# Nanobody design against a CdiI immunity protein

The target is a bacterial CdiI immunity protein domain-containing protein.

Target sequence: MGLLYPTMRRELFEYLEWLSRAPSPSSEKDQEMVDHVVHFFFDDTGLADDPLRAVGAFLYDRQEAVAVARVVAEIDQILLRYGTERPNRFYLQAPEWAELTRLAGDTYRRLVTSDTALEES

Starting nanobody, numbered sequentially along the chain: QVQLQESGGGLVQPGGSLRLSCAASGSTSKFYIMGWYRQAPGKQRELVAAITSSGSTLYADSVKGRFTISRDNAKNTVYLQMNSLKPEDTAVYYCTATLLSTLRLYWGQGTQVTVSS

The two are predicted to dock like this:
């Protein structure tokens, strides 16, 4: 079973992997990635609006969509709490970023499991 | 070019209610976070409530249980239902909206809410 937008799934993997790493707040590269992550989930893909619409496009099932929704919800909570106009290193240093890291890691592993299962089928 | 147009402020007795509205326009990009701040004379501007395009909300502790934020994404309009108003809620209330493409925060001109006997 092929997905309609496999390139977008690869981008999702890359963003989830980056989110799952311990942040480096003094890194200009990591600071730039905060903007890219927000644009990817909220603008480029529409995952923040309704991740279930990505099922068949670049997610395989509802379980993947629910996992992505949890990542989006944590980004929402960080941006609601602190506003969107702080320097990006601020968000990387926020205590709530640790939960985002954990959720992203869990979601990344779920997507890997799905891909591995389909490749072996 | 982004414009925020507030309405619904006014004078109300303690215990009364008001509903604020704010329509955002002037961009082809979506508005991500919409919300309300307030500033009383001599005090710092403070967040009252905010809501994301996905419906996540945040309230200041001082208004939880009394104020409800909602939005109509199709109209780019945010609402604040203020119940059980107290004199300490007296302030200028400012609508805010974050443009998704830039994450910049835009401010309305403010609307006066006065809670007085």
């Amino acid at each position: 079973m092929g997905l309609l937008y496999p390139t977008m799934r690869r981008e999702l993997f890359e963003y989830l992997e980056w989110l799952s790493r311990a942040p480096s707040p003094s890194s200009e590269k990591d600071q730039e990635m905060v903007d890219h992550v927000v644009h990817f989930f909220f603008d480029d893909t529409g995952l923040a609006d309704d991740p279930l619409r990505a099922v068949g496009a670049f997610l395989y099932d509802r379980q993947e969509a629910v996992a992505v929704a949890r990542v989006v919800a944590e980004i929402d909570q960080i941006l609601l709490r602190y506003g969107t106009e702080r320097p990006n290193r601020f968000y990387l240093q926020a205590p709530e970023w640790a939960e985002l890291t954990r959720l992203a890691g869990d979601t990344y592993r779920r997507l890997v499991t799905s891909d591995t299962a389909l490749e072996e089928s | 070019q982004v414009q925020l147009q507030e309405s619904g402020g006014g004078l109300v007795q303690p215990g009364g209610s008001l509903r604020l509205s704010c329509a955002a326009s002037g961009s082809t990009s979506k508005f991500y976070i919409m919300g309300w701040y307030r500033q009383a004379p001599g005090k710092q501007r403070e967040l009252v409530a905010a809501i994301t395009s996905s419906g996540s909300t945040l309230y200041a502790d001082s208004v939880k249980g009394r104020f409800t934020i909602s939005r109509d994404n199709a109209k780019n309009t945010v609402y604040l239902q203020m119940n059980s108003l107290k004199p300490e809620d007296t302030a200028v209330y400012y609508c805010t909206a974050t443009l998704l493409s830039t994450l910049r925060l835009y401010w309305g001109q403010g609307t006066q809410v006065t809670v007085s006997s």

All structures and binding effects described here were predicted by computation, and none was measured.

## CDR2 and the target helix around D76

The first candidate carried T57Y in the binder's CDR2, where threonine only grazed target Q77 and L80. It ranked higher than the starting design and became the incumbent, the best design so far and the base for the next change. Tyrosine touched the same residues just as lightly, so the contacts did not explain the gain.

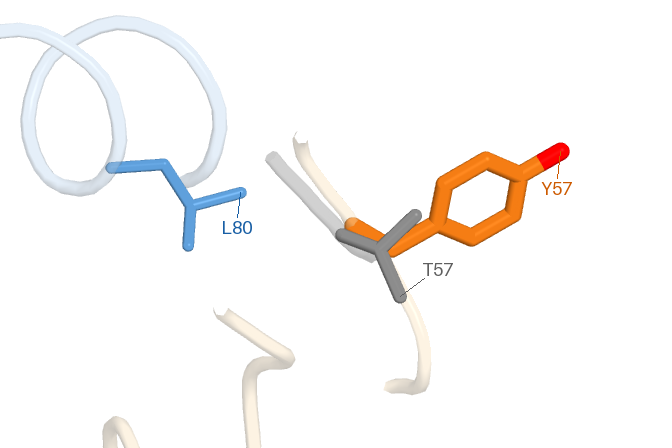
T57Y beside target L80, with the old side chain in gray, the new one in orange and target residues in blue. Only one of the repeated predictions is pictured each time, with dashes for its possible hydrogen bonds; the discussion ignores those that don't recur across predictions.

Next came T52K, replacing a threonine that hydrogen-bonded to target D76 and packed against D76 and L80. The change was predicted to destabilize the complex severely. No reliable binding arrangement emerged. Lysine could in principle pair with the aspartate, but its long, charged side chain may not have fitted a space suited to threonine.

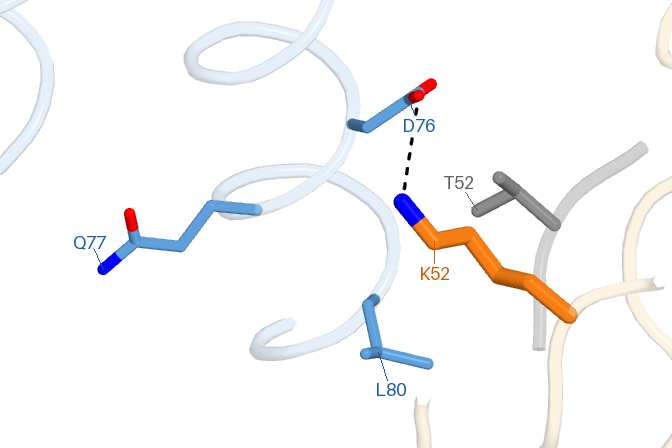
T52K with target D76, Q77 and L80.

L58N changed a binder leucine that rested on target L80. This candidate ranked far lower than the incumbent. Asparagine merely brushed L80 and R81, although binder T98 gained a hydrogen bond to target T84. Losing a hydrophobic contact between the leucines probably cost more than that bond returned.

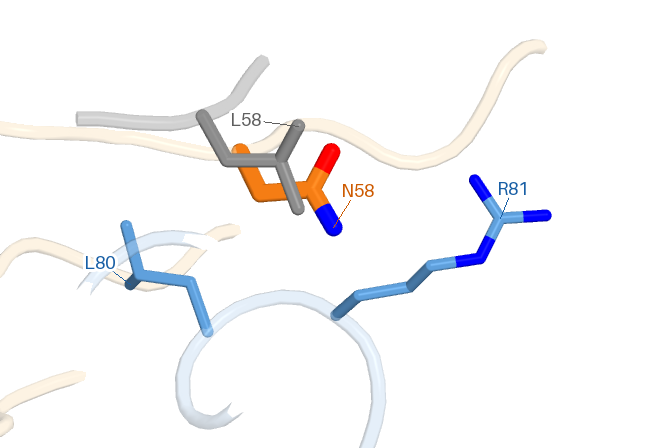
L58N with target L80 and R81.

Binder S56, which hydrogen-bonded to target D76 and packed against it, was then changed in S56I. The candidate was predicted to bind much worse. Isoleucine packed on D76 and L80 but had no hydroxyl to offer, and likely left the carboxylate partly covered and short of a partner.

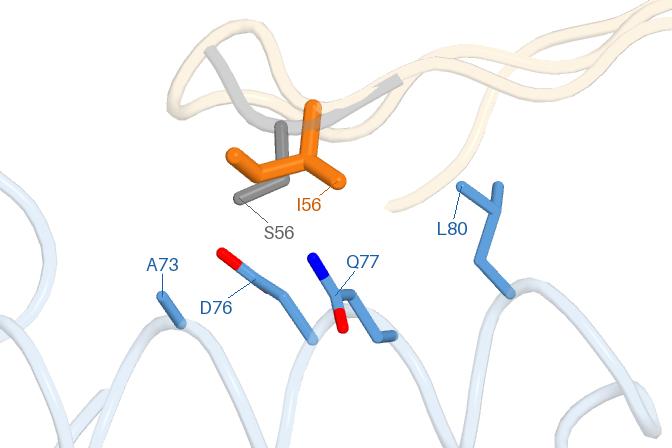
S56I with target A73, D76, Q77 and L80.

## CDR3 and the target surface from V38 to E85

In CDR3, S101Q lengthened a serine that made only glancing contact with target H39. The ranking was essentially unchanged, and the incumbent stayed. Glutamine packed on target D43, while binder L100 lost its contact with D43 and binder Y32 lost its contact with target T84. The gain and the losses may have cancelled.

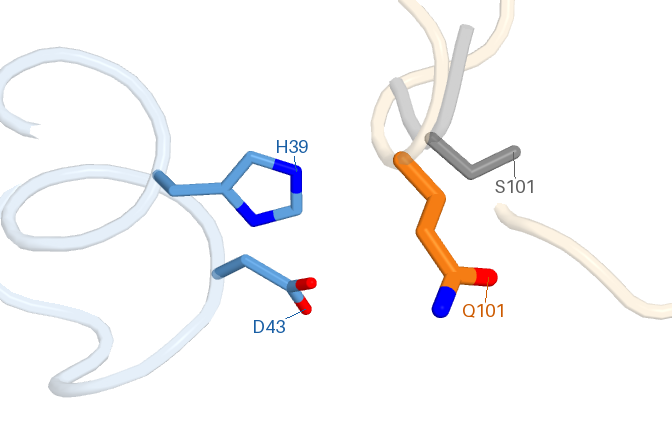
S101Q with target H39 and D43.

L103F replaced a leucine that, in the incumbent, packed on target T84 and hydrogen-bonded to it through the binder's backbone. The change was expected to enhance affinity and was carried forward. Phenylalanine kept both interactions and also packed on target V38 and L79, though binder L100 lost contact with target D43. The broader ring probably covered this largely nonpolar patch more completely.

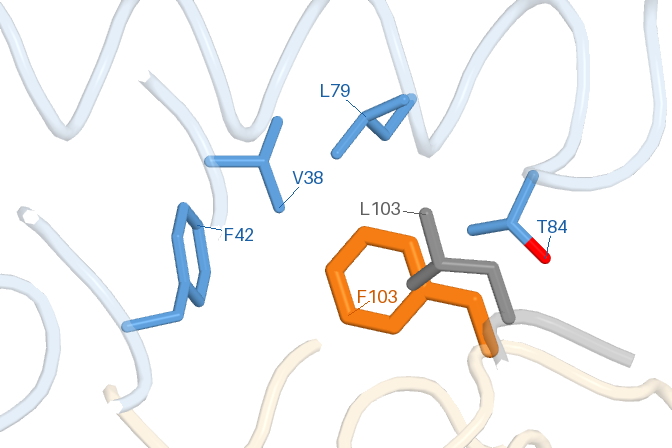
L103F with target V38, F42, L79 and T84.

F103Q then put a polar amide in place of the ring lying on target V38, L79 and T84. It was predicted to weaken binding sharply. Glutamine hydrogen-bonded to target D35 but gave up the ring's packing and the backbone bond to T84. Binder L100 picked up target V38, and binder L58 lost target R81. The new polar contact was apparently a poor trade for hydrophobic burial.

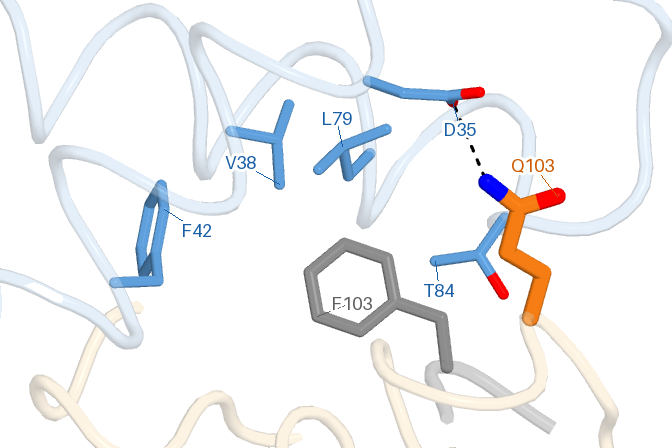
F103Q with target D35, V38, F42, L79 and T84.

Further along CDR3, L105I changed a leucine whose backbone hydrogen-bonded to target E85. This candidate was predicted to stabilize the complex and became the incumbent. Isoleucine retained the bond and added packing on E85, while binder S54 lost its hydrogen bond to target D76. Branching nearer the backbone may have seated the side chain better against E85, or favored an extended backbone.

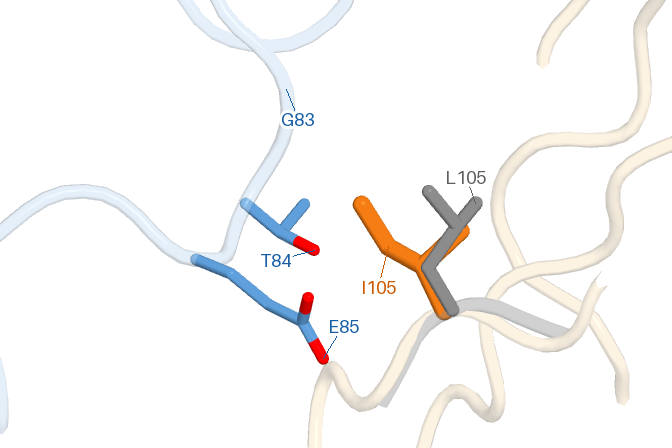
L105I with target G83, T84 and E85.

## CDR2 beside target D76 and Q77

Y57T restored the original threonine at a position whose backbone, in the incumbent's model, now hydrogen-bonded to target Q77. The reversion ranked much lower. Threonine lacked that bond and only skimmed Q77 and L80, even as binder T52 and S54 gained hydrogen bonds to target D76. Tyrosine may have helped position the loop, although the Q77 bond had been absent when tyrosine was first introduced.

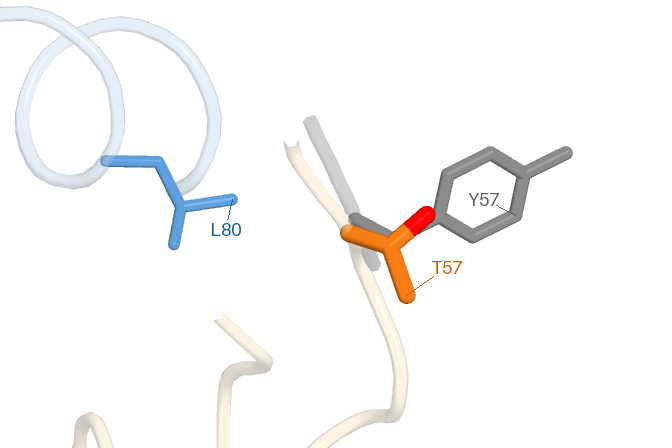
Y57T beside target L80.

S56Y placed an aromatic ring where serine packed on target D76 and hydrogen-bonded to it. The change was expected to reduce affinity greatly. Tyrosine packed on target A73 and D76 without the hydrogen bond. Binder S54 gained a bond to the backbone of target A48, but binder Y32 lost its packing on D76, Y57 its bond to target Q77, and L58 its contact with target R81. Together with S56I, this suggested that the site needed a small side chain with a hydroxyl close to the backbone.

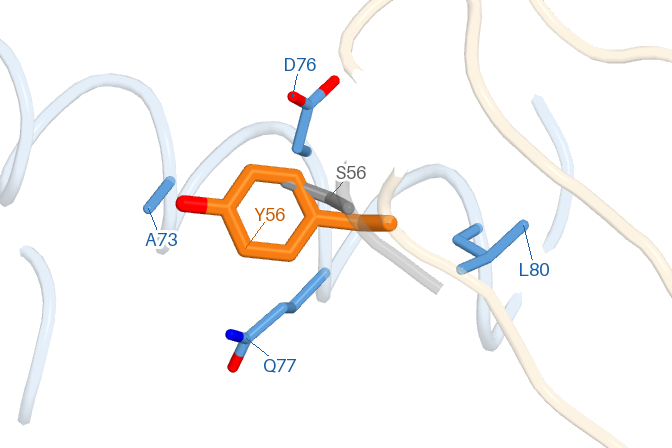
S56Y with target A73, D76, Q77 and L80.

With Y57M, a flexible methionine replaced the tyrosine whose backbone bonded to target Q77. The candidate was predicted to bind worse. Methionine lost the bond and barely reached Q77 and L80. Binder S54 regained its bond to target D76, while binder F103 lost a contact with target F42 that it made in the incumbent. Methionine's bulk may have stood in for the ring only partly, though the contacts did not show how.

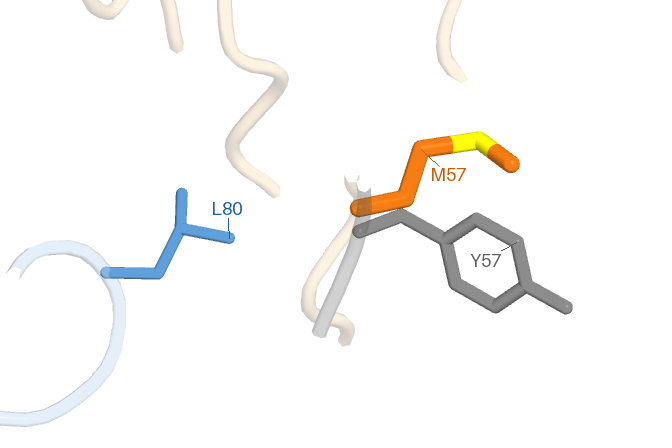
Y57M beside target L80.

## The binder loops along target D76 to E85

R104H changed a CDR3 arginine that made only marginal contact with target E85. It was predicted to leave binding about the same and was not kept. Histidine formed a hydrogen bond to E85. At the edge of an interface, such a bond may do little more than replace one with water.

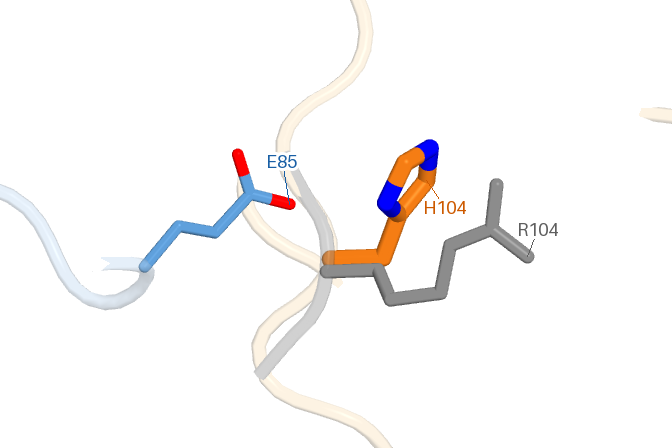
R104H with target E85.

F103N substituted a short amide for the ring, which now packed on target V38, F42, L79 and T84 while its backbone bonded to T84. A large drop in rank followed. Asparagine only grazed target T84 and E85, and binder I33 and L58 lost contact with target L79 and R81, respectively. Binder T52 and S54 gained bonds to target D76, but these seemingly could not make up for the uncovered hydrophobic patch.

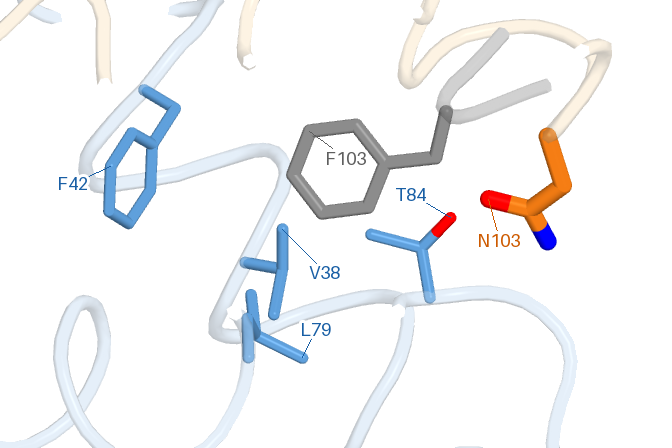
F103N with target V38, F42, L79 and T84.

In CDR1, I33W enlarged an isoleucine that packed on target L79 and L80. This was predicted to destabilize the complex strongly. The candidate had no dependable modelled placement on the target, so its contacts could not be read. Tryptophan may simply have been too large for the space against the leucines.

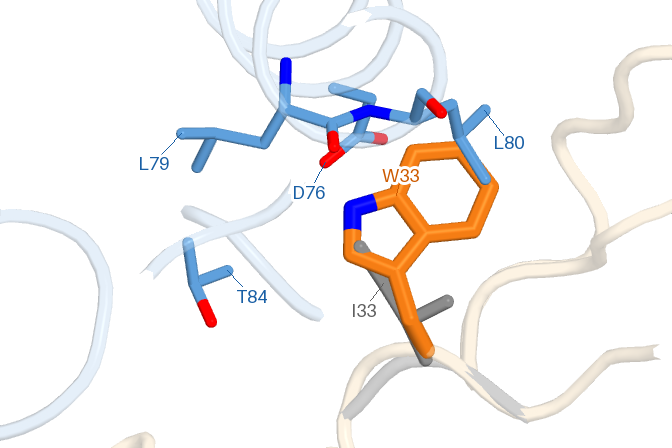
I33W, with the variant laid onto the earlier design's pose, beside target D76, L79, L80 and T84.

F103Q was tried again, now alongside I105, removing the ring from target V38, F42, L79 and T84. Once more, the candidate was predicted to bind far worse. This time glutamine made no bond to target D35 and only brushed T84 and E85. The shifts seen with asparagine recurred, while binder L100 gained target V38 and binder Y32 lost its packing on target D76. Since glutamine's own contacts varied between models, the missing ring was the likelier cause.

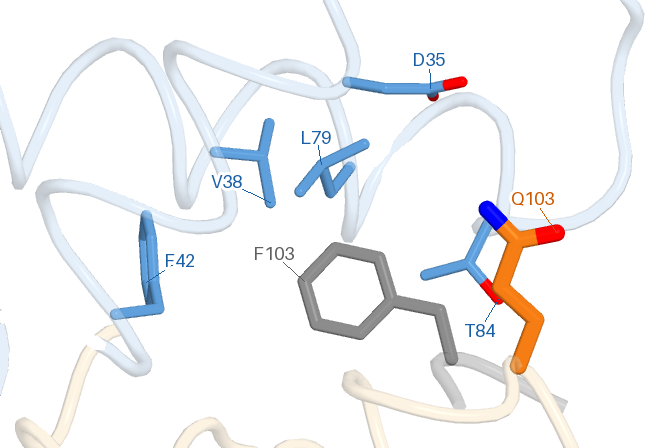
F103Q with target D35, V38, F42, L79 and T84.

F103S put a small hydroxyl side chain in place of that same ring on target V38, F42, L79 and T84. The change was predicted to weaken binding substantially. Serine hydrogen-bonded to the backbone of T84 and packed on T84 and E85, but did not reach the nonpolar residues. Neighboring contacts shifted much as with glutamine, and binder I105 also lost its backbone bond to target E85. Across the variants at 103, rank appeared to follow hydrophobic coverage.

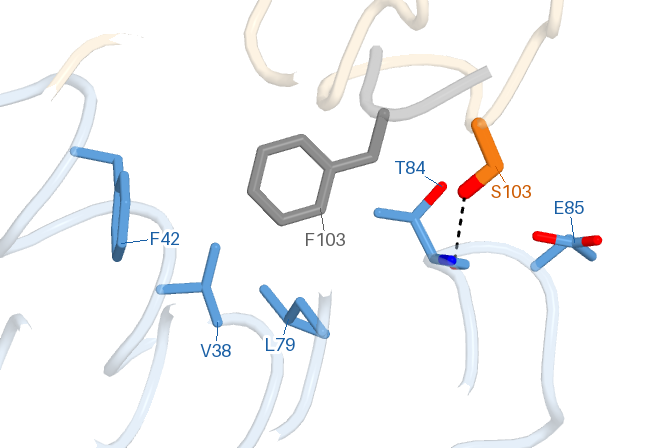
F103S with target V38, F42, L79, T84 and E85.

T52S removed a methyl group from the CDR2 threonine, which in the incumbent packed on target D76 and L80. It ranked far below the incumbent. Serine lost that packing, although both it and binder S54 formed hydrogen bonds to D76. With the lysine result, this suggested a close steric fit that neither a shorter nor a much longer side chain could match.

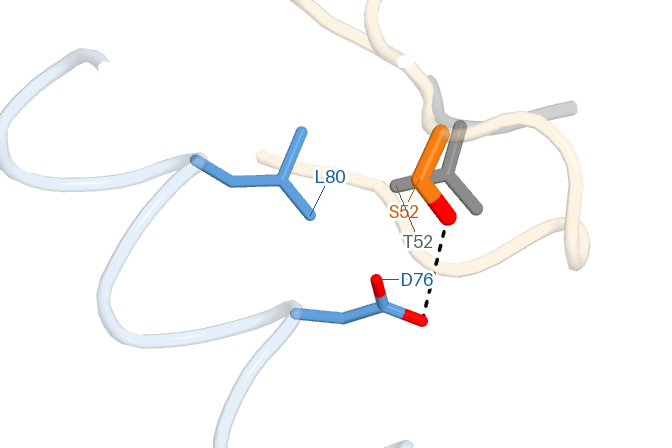
T52S with target D76 and L80.

## The complete interface

The best design overall combined T57Y, L103F and L105I. It ranked far higher than the starting nanobody, and its interface was predicted with confidence.

Final sequence: QVQLQESGGGLVQPGGSLRLSCAASGSTSKFYIMGWYRQAPGKQRELVAAITSSGSYLYADSVKGRFTISRDNAKNTVYLQMNSLKPEDTAVYYCTATLLSTFRIYWGQGTQVTVSS

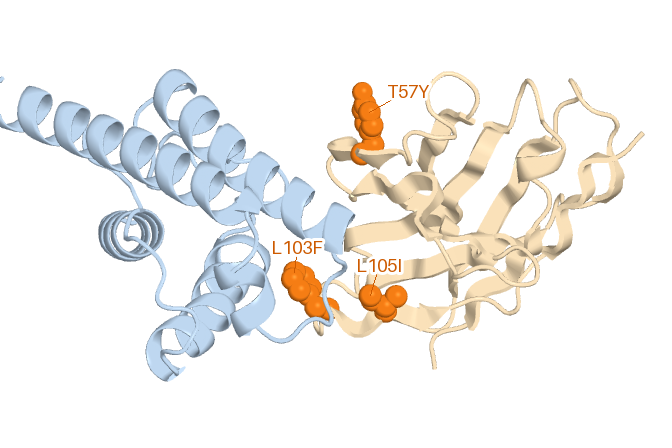
The whole final complex, with the target in pale blue, the binder in pale orange and the side chains that differ from the start as orange spheres.

The predictions favored broad nonpolar coverage of this target. The patch formed by target V38, F42, L79 and T84 was best served by phenylalanine at binder position 103, with binder Y32, T98 and L100 packing on parts of the same surface. Target L80 favored compact partners with nonpolar surface: binder I33, T52 and L58.

Among the polar target residues, D76 took hydrogen bonds from binder Y32 and S56, with small serine preferred at 56. Target Q77 and E85 bonded to the binder's backbone at 57 and 105, where tyrosine and isoleucine were favored. The changes tried at binder 101 and 104 made little difference.

The predictions argued against polar replacements at binder 58 and 103, bulkier residues at 33, 52 and 56, trimming T52 to serine, and giving up the ring at 57. Above all, they favored keeping hydrophobic packing over trading it for extra hydrogen bonds.